Biochemist: What surface does this nanobody cover on its target, an IS200/IS605 family transposase from the Terrabacteria group?

The target sequence is: MKGNYTKANRSVYRLTVHIVLVTKYRRLVISEQILIRLKQICSDTCVKWDCNLVEFNGEKDHIHLLVDLNPKVAPVKLIANIKTVTSRLIRQEFSEYLKRFYGDKKVFWTGSYFVASCGGVTIEQLKSYVQNQDTPSGNSPPANPSGITGDPLPV

The starting nanobody is: QVQLQESGGGLEQPGGSLRLSCATSGVSITSVDIGWYRQAPGKQRELVATFDISGAIEYADFVEGRFTISRDNAKNTVYLQMNGLRPEDTAVYYCHAMRLSPRLRKLLRYWGQGTQVTVSS

Computed backbone of the complex, before any changes:
Amino acid sequence: MKGNYTKANRSVYRLTVHIVLVTKYRRLVISEQILIRLKQICSDTCVKWDCNLVEFNGEKDHIHLLVDLNPKVAPVKLIANIKTVTSRLIRQEFSEYLKRFYGDKKVFWTGSYFVASCGGVTIEQLKSYVQNQDTPSGNSPPANPSGITGDPLPV
Amino acid sequence: QVQLQESGGGLEQPGGSLRLSCATSGVSITSVDIGWYRQAPGKQRELVATFDISGAIEYADFVEGRFTISRDNAKNTVYLQMNGLRPEDTAVYYCHAMRLSPRLRKLLRYWGQGTQVTVSS
């Protein structure tokens, strides 16, 4: 896509989704090196599907993707491909490291994922929420679990 | 407000059984990833069993068919039936739920207070 057509494509791709992938058994496997590599793979995969990876971040047990969808792409198919490609490449490239967590099992992500549309919210507001939020830590429970009555307060 | 309250822990002999309950309020248990973690002294919390958001069940390898997760949607309660207990199952068992908040665009996690399971050696 040419530069001016990128803006026209953004018009066409106002269907934006927030996707969360969670590691198998909720293991704290995502190192900084793995996170960097996951971002590259996710970005490349989105390009192959004529979609745009707008935002990417993660914690040790999950990643967050904000994706502008090509209207012709079924979100379920894109997400399945992202999971397959990331799992395969990360298991190939970090096999010794991953043995500590999964042994000889050929797994990386849990089976399900979270997805939500971002209807009505501009892309700028969405990036602000993703960047400014403290995501709940998957590597430690809250300091006082008995006192938690619901959602963590937004920061 | 989402609340998770565990019960059913206690002291058992090796090979014994316990049934844990997680009474849940503030969210439907069918709309969240919900299940059980445990934490032994000096160790990190680890997944035991969970219903994912599609309703499929996932067990950790160490369960080896000894534990069964179930739920009663009418009571909004999740259970863990623990059979063939071993001393290494000694831990605090926590109910855990998580869901995506579309408004906040974050993964929200909820923990219960925990219930102690002790298996004598």

Structural biologist: It covers a sheet face bearing target His18, Val22, His62 and Phe114, and a neighboring loop with Lys24, Tyr25 and Arg26. Numbering is sequential along each chain, not by an antibody scheme. All structures and binding effects here are predictions, so experiments might disagree.

Biochemist: What does S54N+R99W do, in CDR2 and CDR3?

Structural biologist: It is predicted to bind better than the start and becomes the reference, the design we build on. Binder Arg99 only grazes target Phe114, whereas Trp99, in a shifted pose, hydrogen-bonds to Asp151 and rests against Pro152 in the target's tail. Binder Asn54 brushes target Ser112, where serine has no steady partner. A broad ring suits proline, but neither mutation is tested alone.

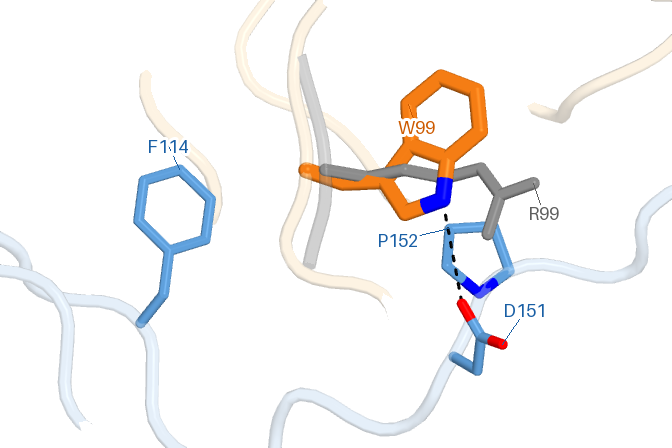
R99W near target Phe114, Asp151 and Pro152, with the old side chain gray, the new one orange and target residues blue. Throughout, dashed lines are the polar contacts of just the one model drawn; a bond that most other predictions lack is treated as absent in the text.

Biochemist: And D33A, in CDR1?

Structural biologist: It scores below the reference. Binder Asp33 forms a salt bridge with target Arg26, while alanine merely skims target Phe114. The pose moves and other contacts with target Lys24, Tyr25 and Arg26 go, suggesting that the charge pair anchors this loop.

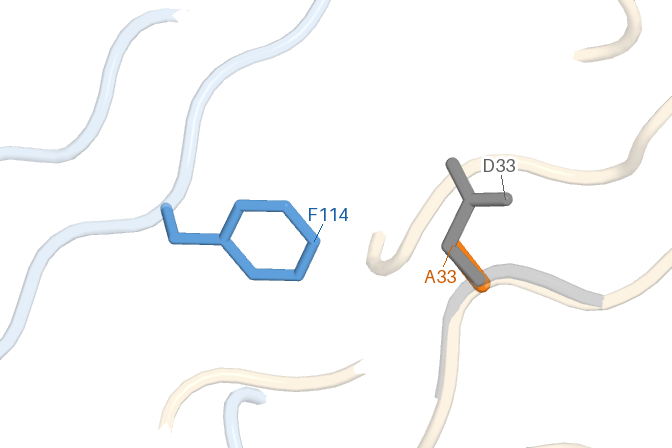
D33A beside target Phe114.

Biochemist: What about V27L+S101L, in CDR1 and CDR3?

Structural biologist: That variant is expected to reduce affinity sharply. Binder Val27 lies against target Pro152 and binder Ser101 hydrogen-bonds to target Asp151, but neither leucine finds a lasting partner in the altered pose. The missing hydroxyl or the extra bulk could be responsible.

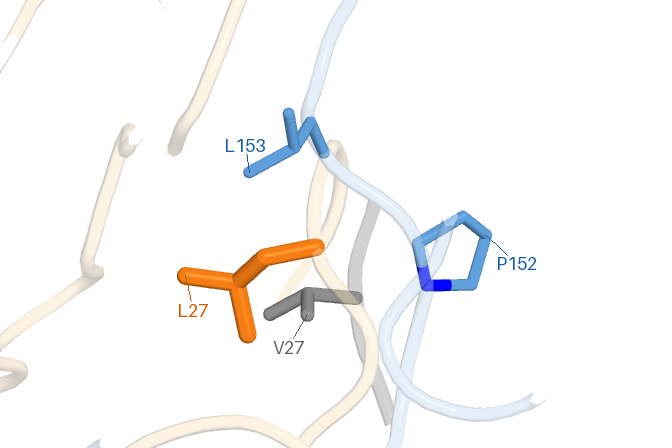
V27L with target Pro152 and Leu153.

Biochemist: How does G26V fare, next door in CDR1?

Structural biologist: It scores level with the reference and is not kept. Glycine and valine both just brush the target's tail, so the added side chain probably buries little surface.

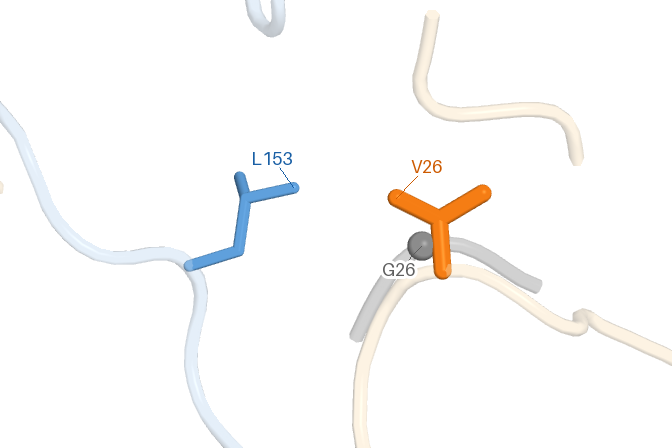
G26V near target Leu153.

Biochemist: What happens with A56S+L100F, in CDR2 and CDR3?

Structural biologist: It outperforms the reference in silico and replaces it. Binder Phe100 keeps leucine's contacts with target His18, Val20 and Phe114, and reaches His64 while leaving Val115 and Ala116 as the pose adjusts. An aromatic ring plausibly fits this ring-rich patch better. Binder residue 56 has no steady contact either way, though its contribution cannot be excluded.

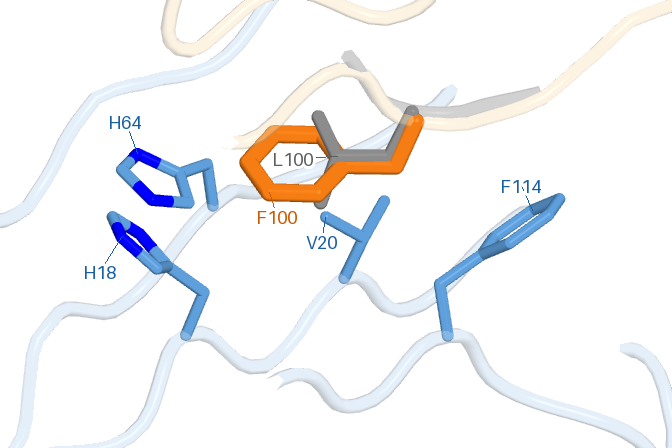
L100F among target His18, Val20, His64 and Phe114.

Biochemist: And L107Y, further along CDR3?

Structural biologist: It is predicted to bind far worse. Binder Leu107 nestles against target His62 and Phe114. Tyrosine may be too large or polar there, but the variant cannot be placed reliably on the target, so its contacts are unknown.

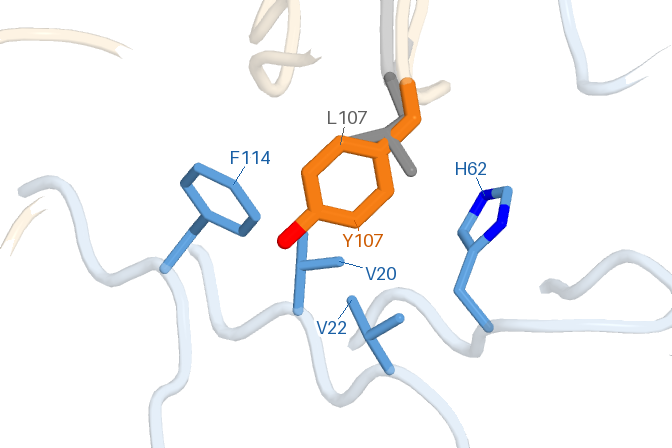
L107Y laid onto the reference pose, with target Val20, Val22, His62 and Phe114.

Biochemist: What does D33E do in CDR1?

Structural biologist: It is expected to enhance affinity and becomes the reference. Binder Glu33 retains the salt bridge to target Arg26. With a shift in pose, binder Leu47 gains contact with that arginine, while binder Met98 loses it and target Val22. The extra methylene may let the charges pair more comfortably.

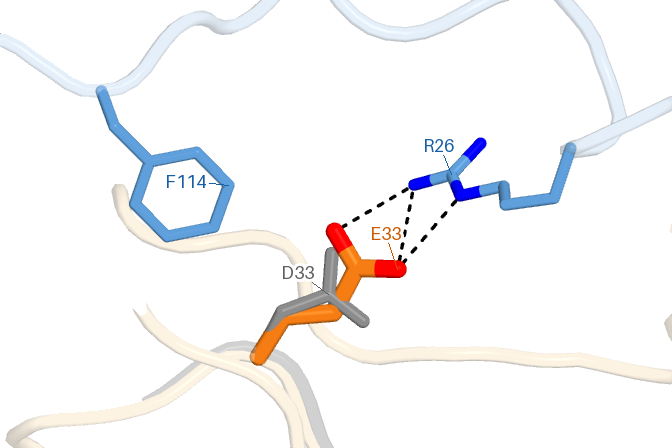
D33E with target Arg26 and Phe114.

Biochemist: How about W99R+P102T, both in CDR3?

Structural biologist: The pair underperforms in silico. Binder Trp99 only grazes target Phe114 in this reference, and arginine instead lies along target Leu153 and Val155. Binder Thr102 trades proline's contact with target Ala116 for His18 and Phe114, while binder Met98 loses Phe114. Removing proline may loosen the loop, but the contacts give no clear explanation.

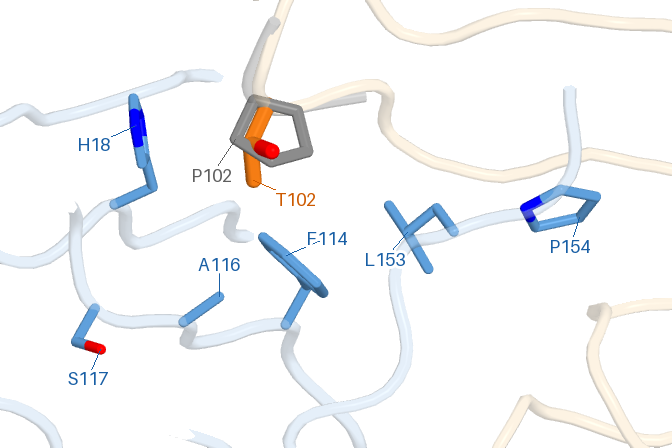
P102T with target His18, Phe114, Ala116 and nearby residues.

Biochemist: And Y59K, in CDR2?

Structural biologist: Predicted binding is about unchanged, so the reference stays. Tyrosine and lysine alike scarcely reach target Tyr25, which suggests a peripheral position.

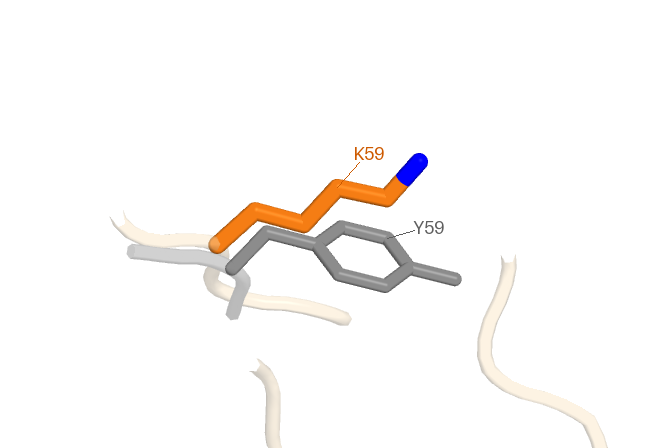
Y59K, with no target residue close enough to draw.

Biochemist: What comes of D52Y+F100L, in CDR2 and CDR3?

Structural biologist: It is predicted to destabilize the complex greatly. Binder Tyr52 keeps aspartate's contact with target Ser112, adds Gln131 and Gln133, and hydrogen-bonds to Thr110. Binder Leu100 gains target Tyr129 but lacks the contacts with His18, His64 and Ala116 that Phe100 makes in this reference. The pose shifts, breaking the salt bridge from binder Glu58 to target Arg26. The new contacts apparently cannot replace the old ones.

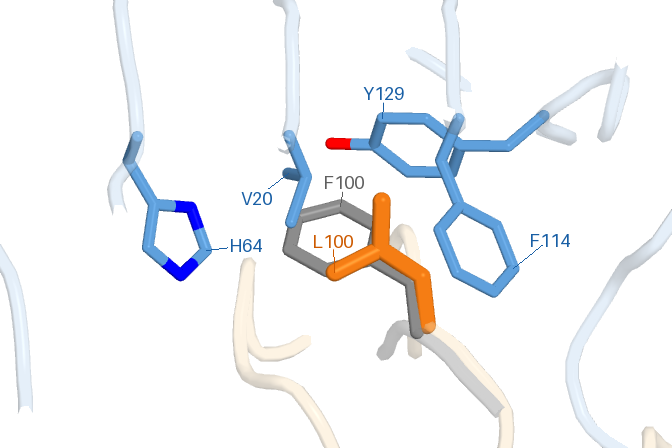
F100L with target Val20, His64, Phe114 and Tyr129.

Biochemist: And E33Q+F100Y, in CDR1 and CDR3?

Structural biologist: It scores far below the reference. Binder Gln33 turns the salt bridge with target Arg26 into a hydrogen bond. Binder Tyr100 stays on the sheet and hydrogen-bonds to target His18 and His64. Both the lost charge and the cost of stripping water from a hydroxyl could contribute.

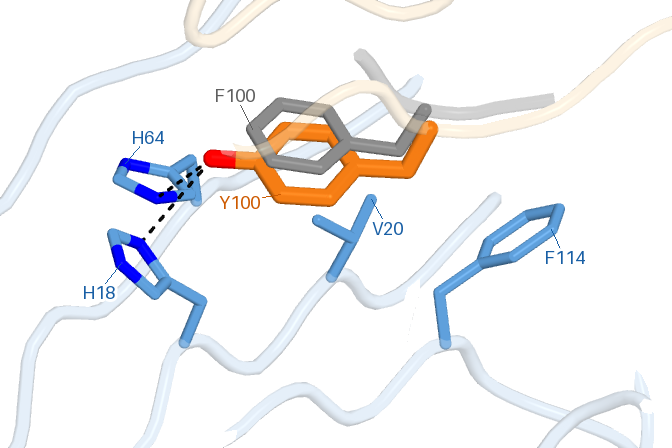
F100Y among target His18, Val20, His64 and Phe114.

Biochemist: What about F100T+L107W, within CDR3?

Structural biologist: A large drop in affinity is expected. Binder Thr100 retains only target Phe114 from phenylalanine's patch. Binder Trp107 keeps target His62 and reaches Val20 and Val22, but leaves Phe114, as do binder Ile53 and Met98 in the new pose. Bulk at one position seemingly cannot make up for its removal at the other.

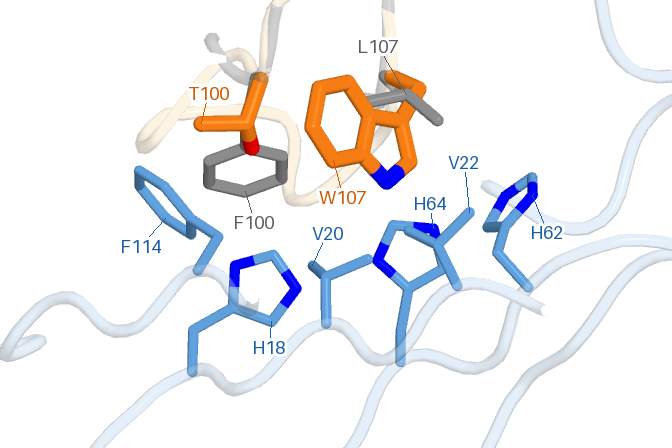
F100T+L107W with target His18, Val20, Val22, His62, His64 and Phe114.

Biochemist: How does T50G+F100Y do, in CDR2 and CDR3?

Structural biologist: It is predicted to bind worse. Binder Gly50 gives up threonine's faint touch on target Arg26. Binder Tyr100 preserves phenylalanine's contacts and again hydrogen-bonds to target His18 and His64. Those bonds may not repay burying the hydroxyl, or glycine may make the backbone too flexible.

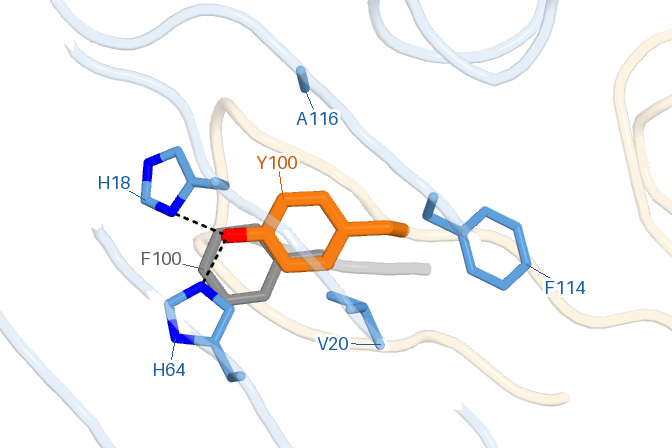
F100Y with target His18, Val20, His64, Phe114 and Ala116.

Biochemist: And Y59V, in CDR2?

Structural biologist: It ties with the reference in silico and is not carried forward. Valine, like tyrosine, only skims target Tyr25, so the ring appears dispensable.

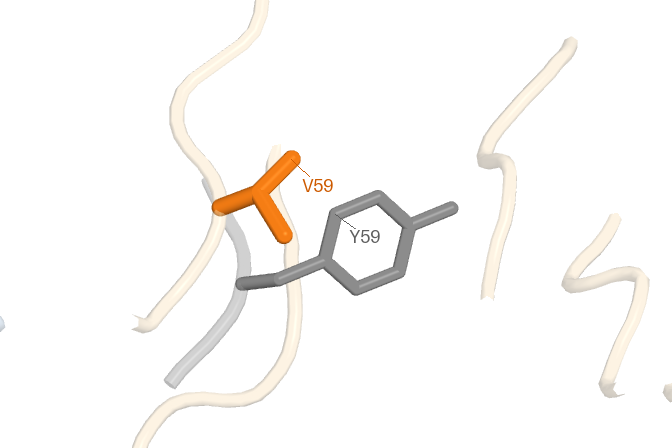
Y59V, with no target residue near enough to show.

Biochemist: What does D52L do, also in CDR2?

Structural biologist: Expected affinity stays about the same, and Asp52 remains in the binder. Leucine holds the contact with target Ser112 and adds Gly111. Aspartate forms no salt bridge here, which may be why its charge is expendable.

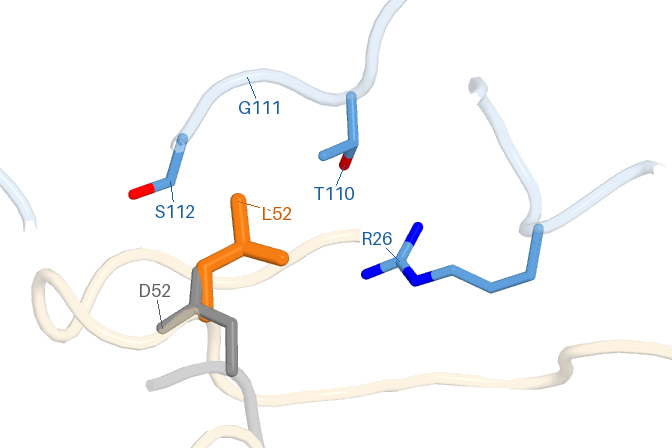
D52L with target Arg26, Thr110, Gly111 and Ser112.

Biochemist: And E33W+Y59F, in CDR1 and CDR2?

Structural biologist: This variant is predicted to destabilize the complex. Binder Trp33 exchanges the salt bridge to target Arg26 for packing against Val22 and Phe114, and binder Met98 and Leu107 come off Phe114 as the pose moves. Binder Phe59 still just grazes target Tyr25. Given the tolerance at position 59, tryptophan is the likelier cause.

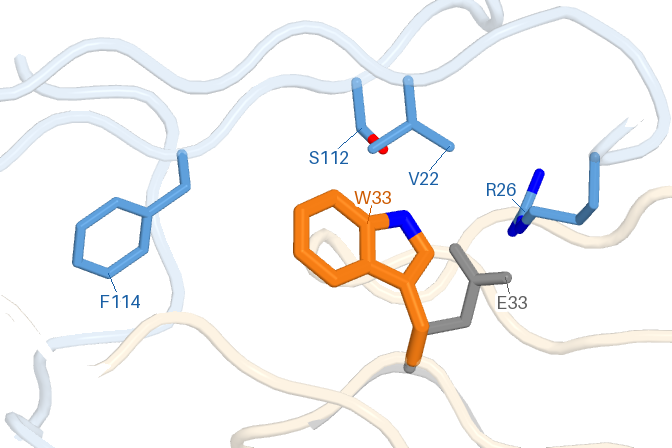
E33W with target Val22, Arg26, Ser112 and Phe114.

Biochemist: Which design comes out best overall?

Structural biologist: The one carrying D33E+S54N+A56S+R99W+L100F, which is predicted to bind far better than the start, with a confidently modelled interface.

Its sequence is: QVQLQESGGGLEQPGGSLRLSCATSGVSITSVEIGWYRQAPGKQRELVATFDINGSIEYADFVEGRFTISRDNAKNTVYLQMNGLRPEDTAVYYCHAMWFSPRLRKLLRYWGQGTQVTVSS

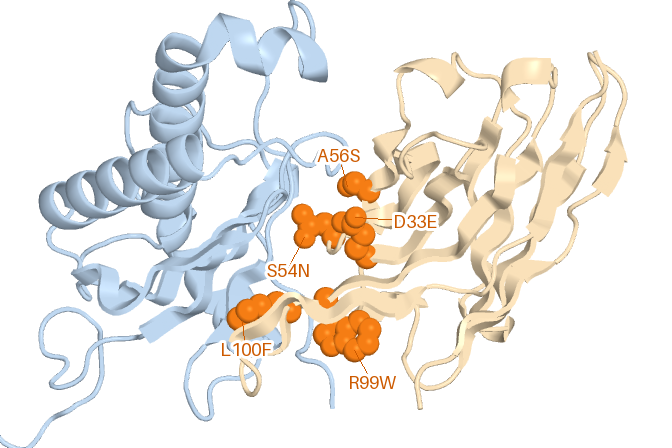
The final complex, with the target pale blue, the binder pale orange and side chains that differ from the start as orange spheres.

Biochemist: So what does this target want from a binder?

Structural biologist: The predictions favor acidic side chains facing its basic loop and nonpolar ones on its sheet. At binder position 33, an acid pairs with target Arg26, and glutamate does best. On the sheet, they favor binder Phe100 against target His18, Val20, His64, Phe114 and Ala116, although position 100 never changes alone, and binder Leu107 against target His62 and Phe114.

Other modelled contacts go untested by mutation. Binder Ile53 and Met98 also cover target Phe114, and salt bridges join binder Glu58 to target Lys24 and Arg26, binder Asp61 to target Lys105, binder Arg105 to target Glu55, and binder Arg109 to target Asp61.

In the binder, position 59 tolerates lysine or valine, 26 valine and 52 leucine, all without predicted gain. The predictions argue against removing the charge at 33 or placing tyrosine at 107. Less certainly, since the mutations come in pairs, they disfavor a smaller or hydroxyl-bearing residue at 100, tryptophan at 107, V27L+S101L and W99R+P102T. They favor preserving the charge pairs and the packing around target Phe114 over adding contacts at their expense.